# How an antibody Fv engages the adapter protein ClpS: residue-by-residue edits

The target is ClpS from *Spirochaeta thermophila*, possibly shown here as a single domain. ClpS is an adapter that hands substrates to the Clp protease. The binder is an antibody Fv, a paired VH and VL.

Target sequence: MEDIAAREGTVAEEWTPLFEEEEAVEEETEVSEPEMYWVVLLNDDFTPMEFVVDILVDIFHKDRVEATKIMLTVHRTGKGKVATYPYDIAVTKVAQVHRRAREAGHPLRCTVEKA

Starting binder, VH and VL: VH: QVQLVQSGAEVKKPGASVKVSCKASGYTFTEYHISWVRQAPGQGLEWMGVILSPDLTRYAQKLQGRVTMTTDTSTSTAYMELRSLRSDDTAVYYCARHKHNAFDVWGQGTTVTVSS VL: DIQMTQSPSSLSASVGDRVTITCRASEDVYFLVSWYQQKPGKAPKLLIYAADNLETGVPSRFSGSGSGTDFTLTISSLQPEDFATYYCQQNYDYVTFGQGTKLEIK

Structure prediction before any mutation:
């Protein structure tokens, strides 16, 4: 059995900031609007276009027309911005993409950028 | 300034193995993938495979089971090993860097001759 | 396995001629086709990527077109240094090359 964490370790350190917040302890802290982060797909020449479209539909809930446009942008420019989320959700989406890609034998990577 | 430099020519007997190296310079080695392509005398180009990560490779179907591709990131070097050599494996072997679904930089080629 | 079929297999042309080489994919490869030039004893050299993008340093007399299954490399005015073999290549599903087109100068 192959360790998913090891593969994500070679892609990016997406785990680094994802623990220490929040859901384990409830405090009297004022609720504020979270900073938003882009999830960005990266081109690698070896992940099938149809797989990228499927990822965008399944994980990011894009319709297929929009998913196809994003996929083509990734191929033409090297990367494509998918959607914005609060940090914890963005990191979760990245992990979901990497897991699906690794399970299917694809090198697809994505990253998080501050919006 | 991007450059791929390959190891020298090899002469082998049928049944032996050969391992060709490809040293990259002038770019961040881990940002681009390297494929191997071979060309038999007087013939066209044949893609052999690509290494995408230490744990992920894609090989041409006809070479499955006979080829292993690896990298050493500390020396920025890619390797291709072809086992159980046959006379029809005589070819020039190239490494090539992937960019934009194409091969933008090629090594100089390594001639491998398999003869009894 | 996607097959790339080039036409013609060889041709002779004069300096100044417009030369067209075609490549047909056995299935839809979208725009994921590249073209290479190879001279005897040398590694291939990238000319065109993503169907119609000219690689840096390649003379503007080279151009590419096509999408889907039919692709074309054009040399608008043939020069003596263009004597070579030309290959198309798809990278939609794994990688395959066309069988090559040998261009000889009359």
């Amino acid at each position: 059995m192959e360790d998913i964490a090891a593969r994500e370790g070679t892609v990016a350190e997406e785990w680094t900031p994802l623990f220490e917040e929040e859901e384990a302890v409830e405090e009297e802290t004022e609720v504020s609007e979270p900073e938003m982060y882009w999830v960005v797909l990266l081109n690698d020449d070896f992940t099938p276009m149809e797989f990228v479209v499927d990822i965008l539909v399944d994980i990011f809930h894009k319709d297929r027309v929009e998913a196809t446009k994003i996929m083509l942008t990734v191929h033409r420019t090297g990367k494509g911005k998918v959607a914005t989320y609060p940090y914890d959700i963005a990191v979760t989406k990245v992990a979901q993409v990497h897991r699906r890609a690794r399970e299917a034998g694809h090198p697809l990577r994505c990253t998080v950028e501050k919006a | 300034q991007v450059q791929l430099v390959q190891s020298g020519a090899e002469v082998k007997k049928p049944g032996a193995s050969v391992k060709v190296s490809c040293k990259a310079s002038g770019y961040t080695f881990t940002e681009y993938h390297i494929s191997w392509v071979r060309q038999a005398p007087g013939q066209g180009l044949e893609w052999m495979g690509v290494i995408l990560s230490p744990d992920l490779t894609r090989y041409a179907q006809k070479l499955q089971g006979r080829v292993t591709m690896t990298t050493d990131t500390s020396t920025s070097t890619a390797y291709m090993e072809l086992r159980s050599l046959r006379s029809d494996d005589t070819a020039v072997y190239y490494c090539a860097r992937h960019k934009h679904n194409a091969f933008d930089v090629w090594g100089q080629g390594t001639t491998v001759t398999v003869s009894s | 396995d996607i097959q790339m079929t080039q036409s013609p297999s060889s041709l002779s042309a004069s300096v100044g001629d417009r030369v067209t080489i075609t490549c047909r994919a056995s299935e839809d490869v979208y725009f994921l086709v590249s073209w290479y030039q190879q001279k005897p004893g040398k590694a291939p050299k990238l000319l065109i990527y993503a169907a119609d993008n000219l690689e840096t340093g390649v003379p503007s007399r080279f151009s590419g077109s096509g999408s889907g299954t039919d692709f074309t490399l054009t040399i608008s005015s043939l020069q003596p240094e263009d004597f070579a073999t030309y290959y198309c290549q798809q990278n939609y599903d794994y990688v395959t090359f066309g069988q090559g087109t040998k261009l000889e100068i009359k």

Residues prefixed H: or L: belong to the binder's heavy or light chain, and those without a prefix belong to ClpS. Numbering runs sequentially along each chain, not by an antibody scheme.

The starting site centers on a loop containing Asp45 and Phe46. Beside it are helix residues Met49, Leu72, His75 and Arg76, and a second loop, Gly105 to Pro107. Heavy-chain CDR2 covers Phe46 and the second loop, heavy-chain CDR3 reaches Asp45 and His75, and the light chain lies mostly over Met49.

Everything here is computed: models generated the interfaces, and scoring those interfaces gave the predicted effects on binding. Nothing was measured. Each variant is compared with the reference, meaning the best design so far.

## 1. H:Arg58Gln

The edit H:Arg58Gln gives a variant that is less likely to bind, by the model. H:Arg58 sits in CDR-H2, where its side chain hydrogen-bonds to the backbone of Phe46 and Gly105 and to His106. The model can't place Gln58 reliably, so its new contacts are unknown. Gln is still polar but shorter and uncharged, which may be too little to span both loops. The reference stays.

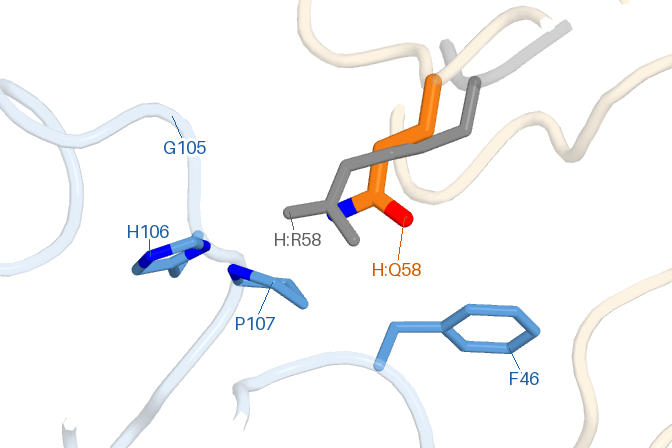
Close-up of H:Arg58Gln, old side chain gray and new one orange, with target residues Phe46, Gly105, His106 and Pro107 in blue. These views use one predicted model apiece and draw its polar contacts as dashes; only those that persist from model to model count as bonds in the text.

## 2. H:Arg58Ile

With H:Arg58Ile, at the same CDR-H2 position, binding is again predicted to weaken. The reference Arg holds the same three hydrogen-bonding partners, Phe46, Gly105 and His106. Ile's side chain can't hydrogen-bond at all, a likely reason for the loss, although its pose is too uncertain to read. The reference is unchanged.

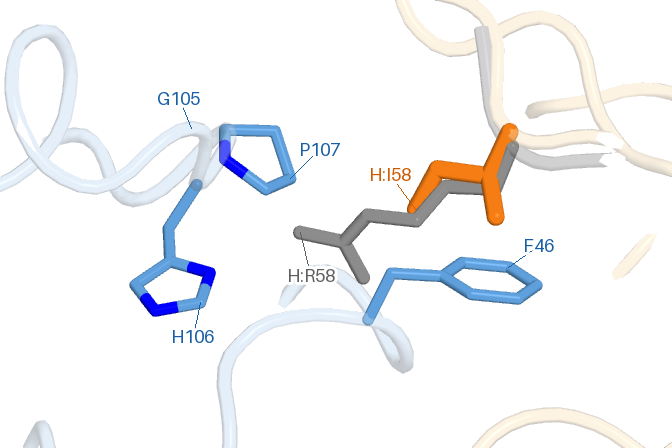
Close-up of H:Arg58Ile laid onto the earlier design's pose, with target residues Phe46, Gly105, His106 and Pro107.

## 3. H:Leu52Arg, H:Lys99Gln and L:Tyr30Leu

This variant combines H:Leu52Arg, H:Lys99Gln and L:Tyr30Leu, and it is less likely to bind, by the model. In the reference, H:Leu52 (CDR-H2) rests against Phe46 and Pro107, L:Tyr30 (CDR-L1) covers Met49, and H:Lys99 (CDR-H3) only grazes Asp45. Arg52 would put a charge against a greasy patch, a plausible cost. Still, none of the new residues has a dependable pose, and the three effects can't be separated. The reference holds.

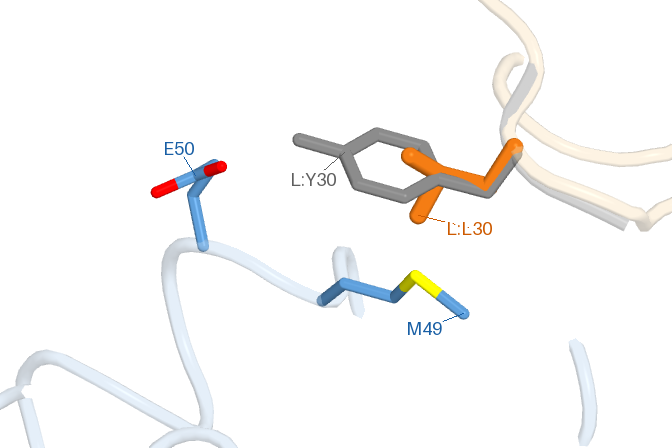
Close-up of L:Tyr30Leu laid onto the earlier design's pose, with target residues Met49 and Glu50.

## 4. H:His33Leu, H:Arg58Leu and L:Asp93Ala

H:His33Leu, H:Arg58Leu and L:Asp93Ala go in together, and the model expects weaker binding. H:His33 (CDR-H1) makes only a marginal contact with Asp44, and L:Asp93 (CDR-L3) has no lasting one. H:Arg58 is the residue with clear work to do, bonding to Phe46, Gly105 and His106. Leu can't replace those hydrogen bonds, so this edit may contribute most, but the grouping leaves that unproven. The variant's pose is unclear, and the reference is kept.

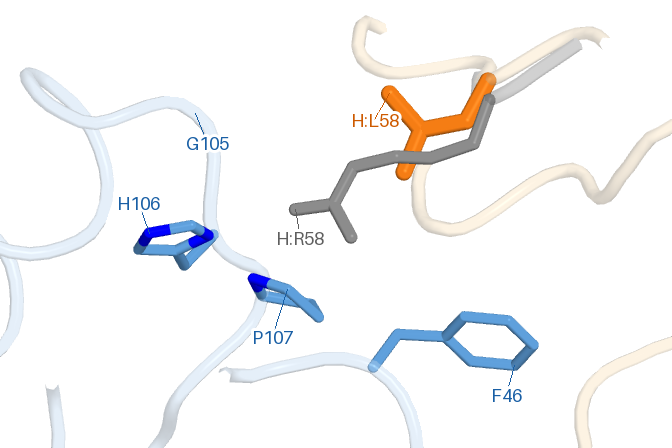
Close-up of H:Arg58Leu laid onto the earlier design's pose, with target residues Phe46, Gly105, His106 and Pro107.

## 5. H:Asp55Gln, H:Arg58Leu and H:Asn101Lys

The edits are H:Asp55Gln, H:Arg58Leu and H:Asn101Lys, and the variant is less likely to bind, by the model. H:Asp55 (CDR-H2) has no steady partner on ClpS. H:Asn101 (CDR-H3) does: its backbone hydrogen-bonds to Asp45, and its side chain bonds to His75. H:Arg58Leu again removes the polar links to both loops, which may explain part of the loss. No firm pose shows what Lys101 does, so its share stays open. The reference remains.

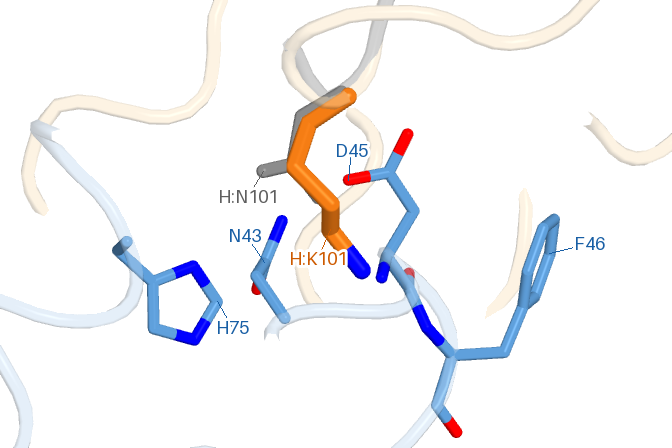
Close-up of H:Asn101Lys laid onto the earlier design's pose, with target residues Asn43, Asp45, Phe46 and His75.

## 6. L:Leu32Thr

L:Leu32Thr is a single edit in CDR-L1, and it is predicted to weaken binding. L:Leu32 lies against Met49 and His75. Thr is smaller and more polar, so it probably offers Met49 less hydrophobic surface, though the model isn't sure where it sits. The reference carries on unchanged.

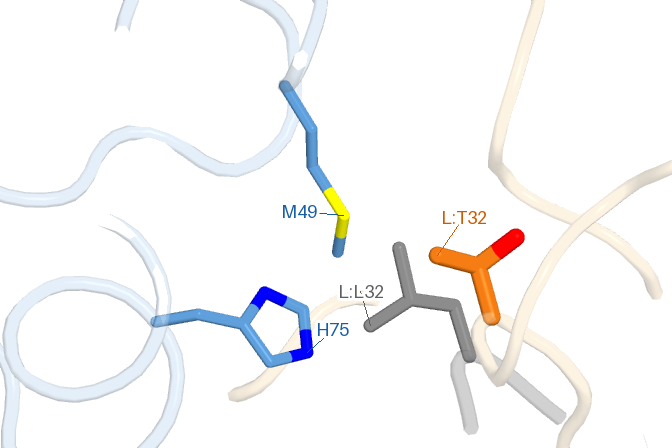
Close-up of L:Leu32Thr, with target residues Met49 and His75.

## 7. H:Lys99Ala, L:Asn91Phe and L:Tyr92Pro

Combining H:Lys99Ala, L:Asn91Phe and L:Tyr92Pro gives a variant that is far more likely to bind, by the model. In CDR-L3, Asn91 only brushed Asp45 and Phe46, while Phe91 settles firmly against both. Tyr92 touched Met49 alone, and Pro92 reaches Asp45, Phe46, Met49 and His75. H:99 grazes Asp45 before and after.

The whole pose shifts. H:His98 now packs on Asp45, and the side chain of H:His100 bonds to the backbone of His75 and Arg76. In exchange, H:Leu56 loses His106 and H:Asn101 loses its packing on Asp45. More nonpolar surface around Phe46 is a reasonable explanation, but the credit belongs to the group. This variant becomes the new reference.

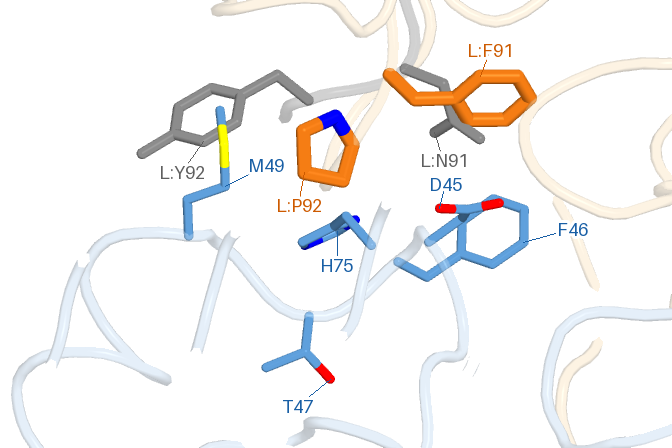
Close-up of L:Tyr92Pro and L:Asn91Phe, the old binder laid onto the new pose, with target residues Asp45, Phe46, Thr47, Met49 and His75.

## 8. H:Ala102Met

For H:Ala102Met, in CDR-H3, the model sees essentially no change in binding. Neither Ala102 nor Met102 keeps a steady contact with ClpS. The one difference is that nearby H:His100 now also packs on His75. A longer side chain that finds no partner would be expected to matter little. The reference is retained.

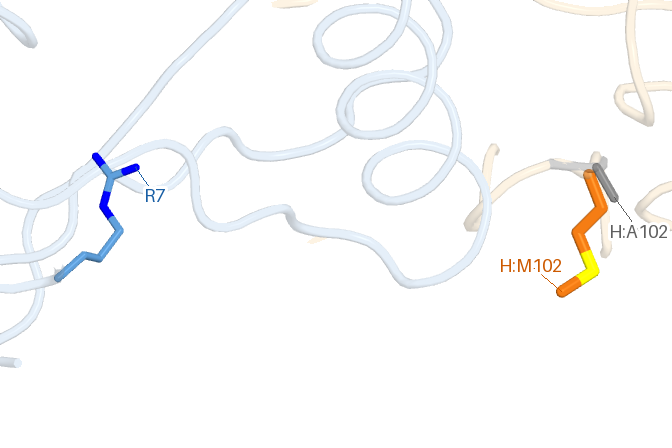
Close-up of H:Ala102Met, with target residue Arg7.

## 9. H:Leu52Ile, H:Arg58Met and L:Pro92Thr

H:Leu52Ile, H:Arg58Met and L:Pro92Thr together are predicted to weaken binding greatly. All three sites are busy in the reference: H:Leu52 on Phe46 and Pro107, H:Arg58 bonded to Phe46, Gly105 and His106, and L:Pro92 against Asp45, Phe46, Met49 and His75. Met58 lacks the charge and hydrogen bonds of Arg, a likely part of the cost. With no convincing pose, the losses can't be divided further. The reference stands.

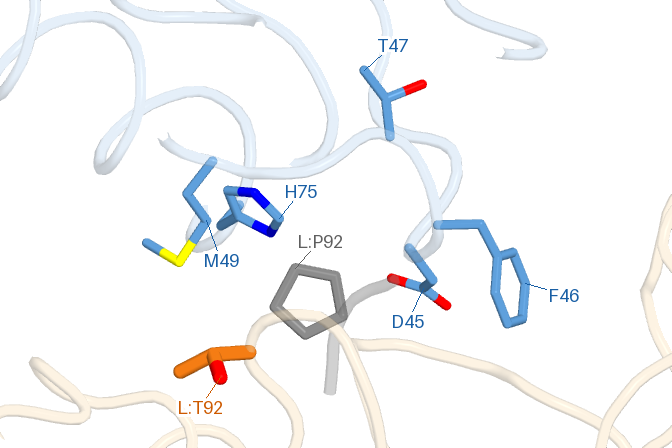
Close-up of L:Pro92Thr, with target residues Asp45, Phe46, Thr47, Met49 and His75.

## 10. H:Tyr32Phe, L:Phe31Trp and L:Asp93Leu

This variant carries H:Tyr32Phe, L:Phe31Trp and L:Asp93Leu, and it is much less likely to bind, by the model. The contacts hardly predict that. H:32 (CDR-H1) touches nothing steadily before or after, L:31 (CDR-L1) keeps Leu72, His75 and Arg76, and L:93 keeps Pro48. H:Leu56 even gains His106, while L:Pro92 loses His75. That single lost contact seems too small to account for so large a drop, so the cause stays open. The reference is unchanged.

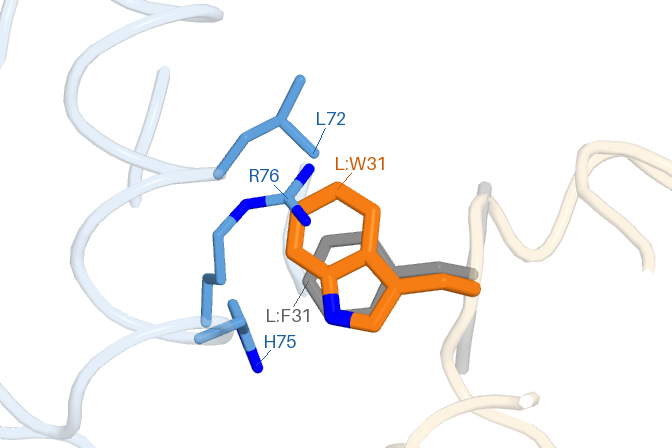
Close-up of L:Phe31Trp, with target residues Leu72, His75 and Arg76.

## 11. H:Leu52Ser, L:Glu55Ile and L:Asp93Leu

With H:Leu52Ser, L:Glu55Ile and L:Asp93Leu in place, binding is predicted to be far weaker. H:Leu52 packs on Phe46 and Pro107, and L:Asp93 on Pro48. L:Glu55 (CDR-L2) has no steady contact in this reference. Ser is small and polar, so Phe46 may lose hydrophobic cover, but the other two edits could also matter and the pose is unreliable. The reference stays in place.

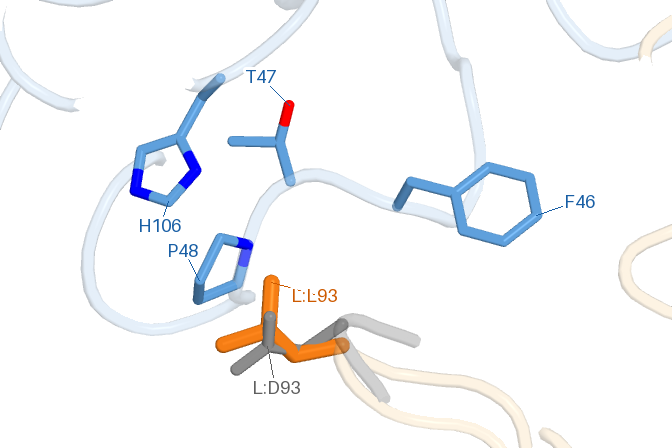
Close-up of L:Asp93Leu laid onto the earlier design's pose, with target residues Phe46, Thr47, Pro48 and His106.

## 12. H:Leu56Asn, H:Asn101Tyr and L:Phe31Ile

H:Leu56Asn, H:Asn101Tyr and L:Phe31Ile make a variant that is much less likely to bind, by the model. Each replaces a working residue: H:Leu56 (CDR-H2) on Gly105 and Pro107, H:Asn101 hydrogen-bonded to Asp45 through both backbone and side chain, and L:Phe31 on Leu72, His75 and Arg76. Tyr is much bulkier than Asn and may not fit beside Asp45. The model gives no clear pose to test that, and the edits aren't separated. The reference is kept.

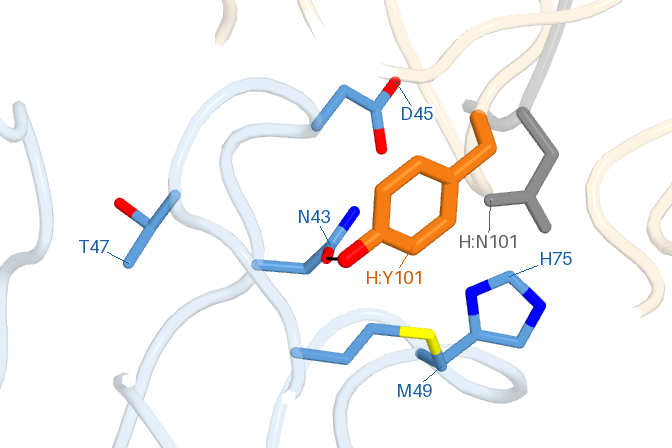
Close-up of H:Asn101Tyr, with target residues Asn43, Asp45, Thr47, Met49 and His75.

## 13. H:His100Gln

The edit H:His100Gln, alone in CDR-H3, is predicted to strengthen binding. His100 packs on Asn43, and its side chain bonds to the backbone of His75 and Arg76. Gln100 keeps those two bonds and adds one to the backbone of Gly78. Its own backbone also bonds to Arg7 and to the backbone of Glu8.

Nearby, H:Glu31 pairs backbone to backbone with Val11, and H:His33 packs on Val11 and Phe46. Gln's long, neutral amide probably suits this run of exposed backbone. The variant becomes the new reference.

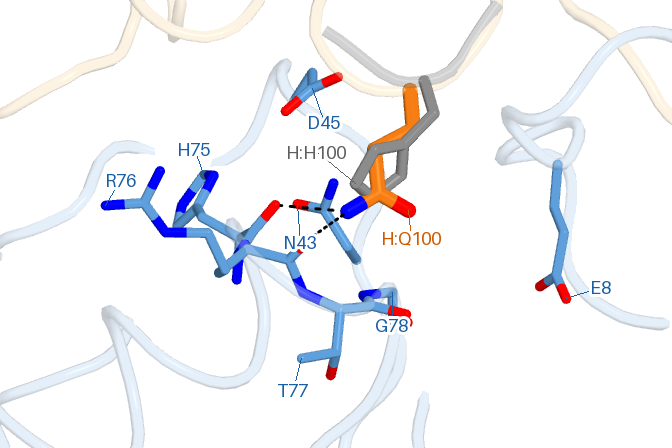
Close-up of H:His100Gln, with target residues Glu8, Asn43, Asp45, His75, Arg76, Thr77 and Gly78.

## 14. H:Ala99Lys, H:Gln100Asn and L:Tyr30Val

H:Ala99Lys, H:Gln100Asn and L:Tyr30Val combine into a variant that is far less likely to bind, by the model. Ala99 packed on Arg7, but Lys99 has no steady contact. Asn100 swaps all of Gln100's bonds for one to Asn43. Val30 keeps Met49 and Leu72 but loses Met71.

The pose moves, and H:Glu31 and H:Tyr32 let go of the 8–11 stretch, while L:Asp93 gains a backbone pairing with Asp45. Lys99 would bring a positive charge toward Arg7, one possible cause among three edits. The reference remains.

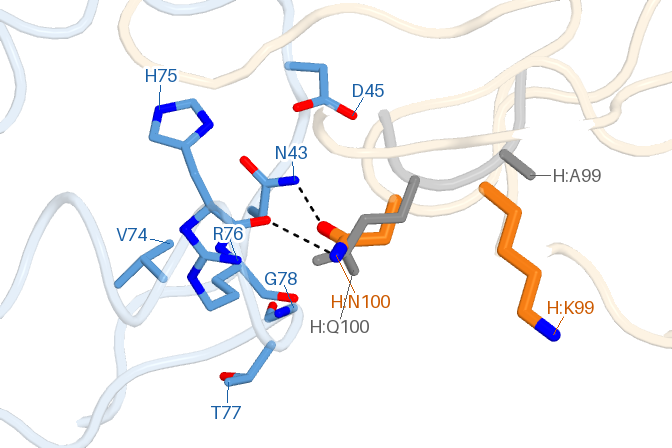
Close-up of H:Gln100Asn and H:Ala99Lys, with target residues Asn43, Asp45, Val74, His75, Arg76, Thr77 and Gly78.

## 15. H:Leu56Ile, H:Arg97Glu and L:Phe31Arg

Here H:Leu56Ile, H:Arg97Glu and L:Phe31Arg are predicted, as a set, to weaken binding greatly. H:Leu56 covers Gly105, His106 and Pro107, L:Phe31 covers Leu72, His75 and Arg76, and H:Arg97 (CDR-H3) only skims Ala5. Arg31 would set a positive charge near Arg76, which probably hurts. The pose is too vague to confirm it or to rank the edits. The reference holds.

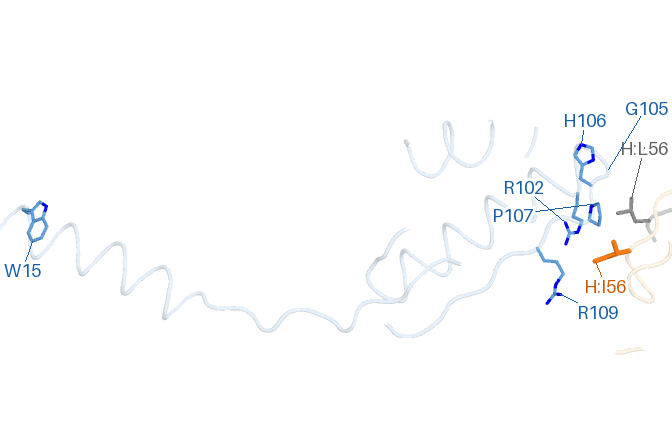
Close-up of H:Leu56Ile, with target residues Trp15, Arg102, Gly105, His106, Pro107 and Arg109.

## 16. H:Tyr32Ile

H:Tyr32Ile, a lone edit in CDR-H1, leaves the variant less likely to bind, by the model. Tyr32 packs on Glu8 and Gly9, whereas Ile32 finds no steady contact. Its neighbors suffer too: H:Glu31 loses its backbone pairing with Val11, and H:His33 loses Val11 and Phe46. Ile lacks Tyr's broad aromatic ring, which may be what covers this loop. The reference is unchanged.

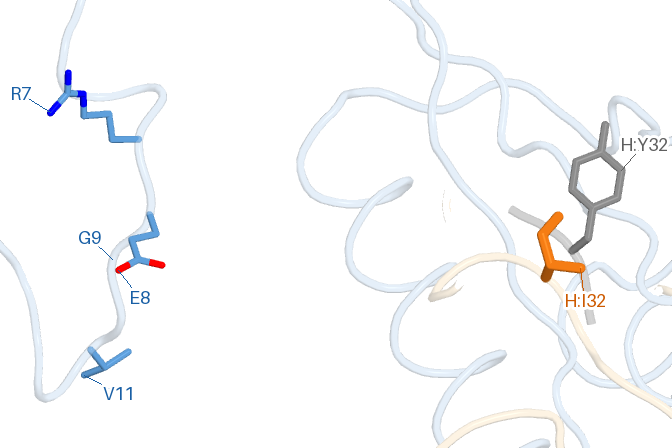
Close-up of H:Tyr32Ile, with target residues Arg7, Glu8, Gly9 and Val11.

## 17. H:His33Tyr, H:Gln100His and L:Pro92Tyr

H:His33Tyr, H:Gln100His and L:Pro92Tyr arrive together, and the model expects much weaker binding. His33 packs on Val11 and Phe46. Gln100 bonds to Arg7, Glu8, His75, Arg76 and Gly78, and Pro92 touches Asp45, Phe46, Thr47 and Met49. His100 was already the weaker choice when compared alone with Gln, so its return likely contributes. The other two shares are unknown, as is the pose. The reference stays.

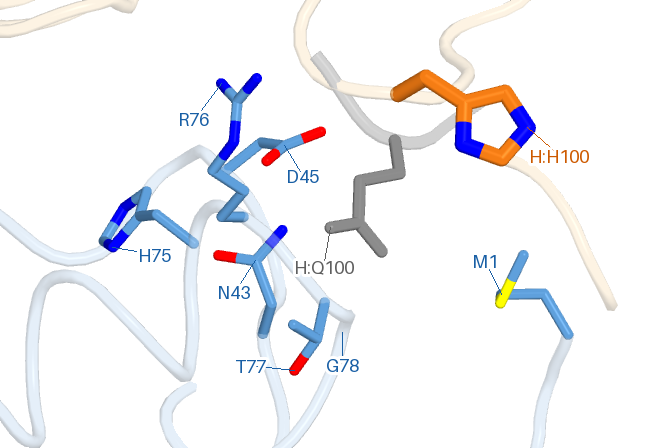
Close-up of H:Gln100His, with target residues Met1, Asn43, Asp45, His75, Arg76, Thr77 and Gly78.

## 18. H:Tyr32Phe

H:Tyr32Phe, now on its own, leaves predicted binding about where it was. Phe32 keeps Glu8 and Gly9 and adds Arg7, and L:Tyr30 picks up Thr68. The two side chains differ only by a hydroxyl, which apparently counts for little here. The reference is retained.

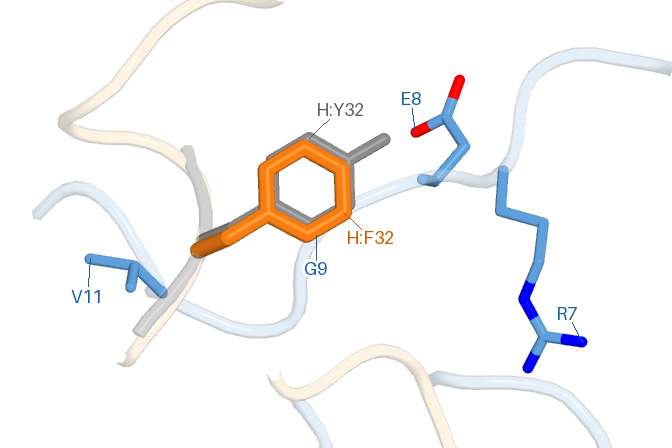
Close-up of H:Tyr32Phe, with target residues Arg7, Glu8, Gly9 and Val11.

## The final design

The best design is the reference set by H:His100Gln. It differs from the start by H:Lys99Ala, H:His100Gln, L:Asn91Phe and L:Tyr92Pro. The model rates it far more likely to bind than the starting design, with moderate confidence in the interface.

Final binder, VH and VL: VH: QVQLVQSGAEVKKPGASVKVSCKASGYTFTEYHISWVRQAPGQGLEWMGVILSPDLTRYAQKLQGRVTMTTDTSTSTAYMELRSLRSDDTAVYYCARHAQNAFDVWGQGTTVTVSS VL: DIQMTQSPSSLSASVGDRVTITCRASEDVYFLVSWYQQKPGKAPKLLIYAADNLETGVPSRFSGSGSGTDFTLTISSLQPEDFATYYCQQFPDYVTFGQGTKLEIK

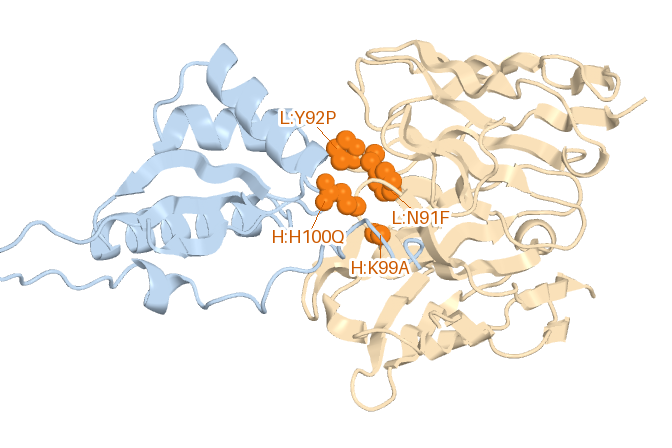
The whole final complex, target pale blue and binder pale orange, with the side chains that differ from the start as orange spheres.

## What this target wants from a binder

The predictions favor nonpolar cover over Phe46 and its surroundings. H:Val50, H:Leu52, L:Phe91 and L:Pro92 supply it, with H:His33 alongside. Phe91 and Pro92 came in with H:Lys99Ala, so their separate worth is unknown. Every replacement tried at H:52, and both at L:92, sat in a group that lost.

At H:58, keep Arg. Gln and Ile each look worse alone, and Leu and Met appear only in losing groups. Its charge and reach seem to tie the Phe46 loop to the 105–107 loop, where H:Leu56 adds nonpolar contact.

At H:100, a long, neutral amide is favored: Gln beats His in a direct comparison, while shorter Asn was tried only in a losing group. H:Asn101 beside it bonds to Asp45 and His75, and Lys and Tyr there also lost only in company.

At H:32, facing Glu8 and Gly9, an aromatic ring is favored. Tyr and Phe come out level, and Ile is worse. Along the helix, L:Leu32 is preferred to Thr over Met49 and His75. L:Phe31 looks useful, but its replacements were never tested alone, and Trp kept its contacts in a variant that still fared badly.

Avoid polar or charged side chains against Phe46 and Met49, and be wary of extra positive charge near Arg7 and Arg76, a caution that rests on grouped edits. H:102 makes no steady contact and tolerates Met, so effort is better spent elsewhere.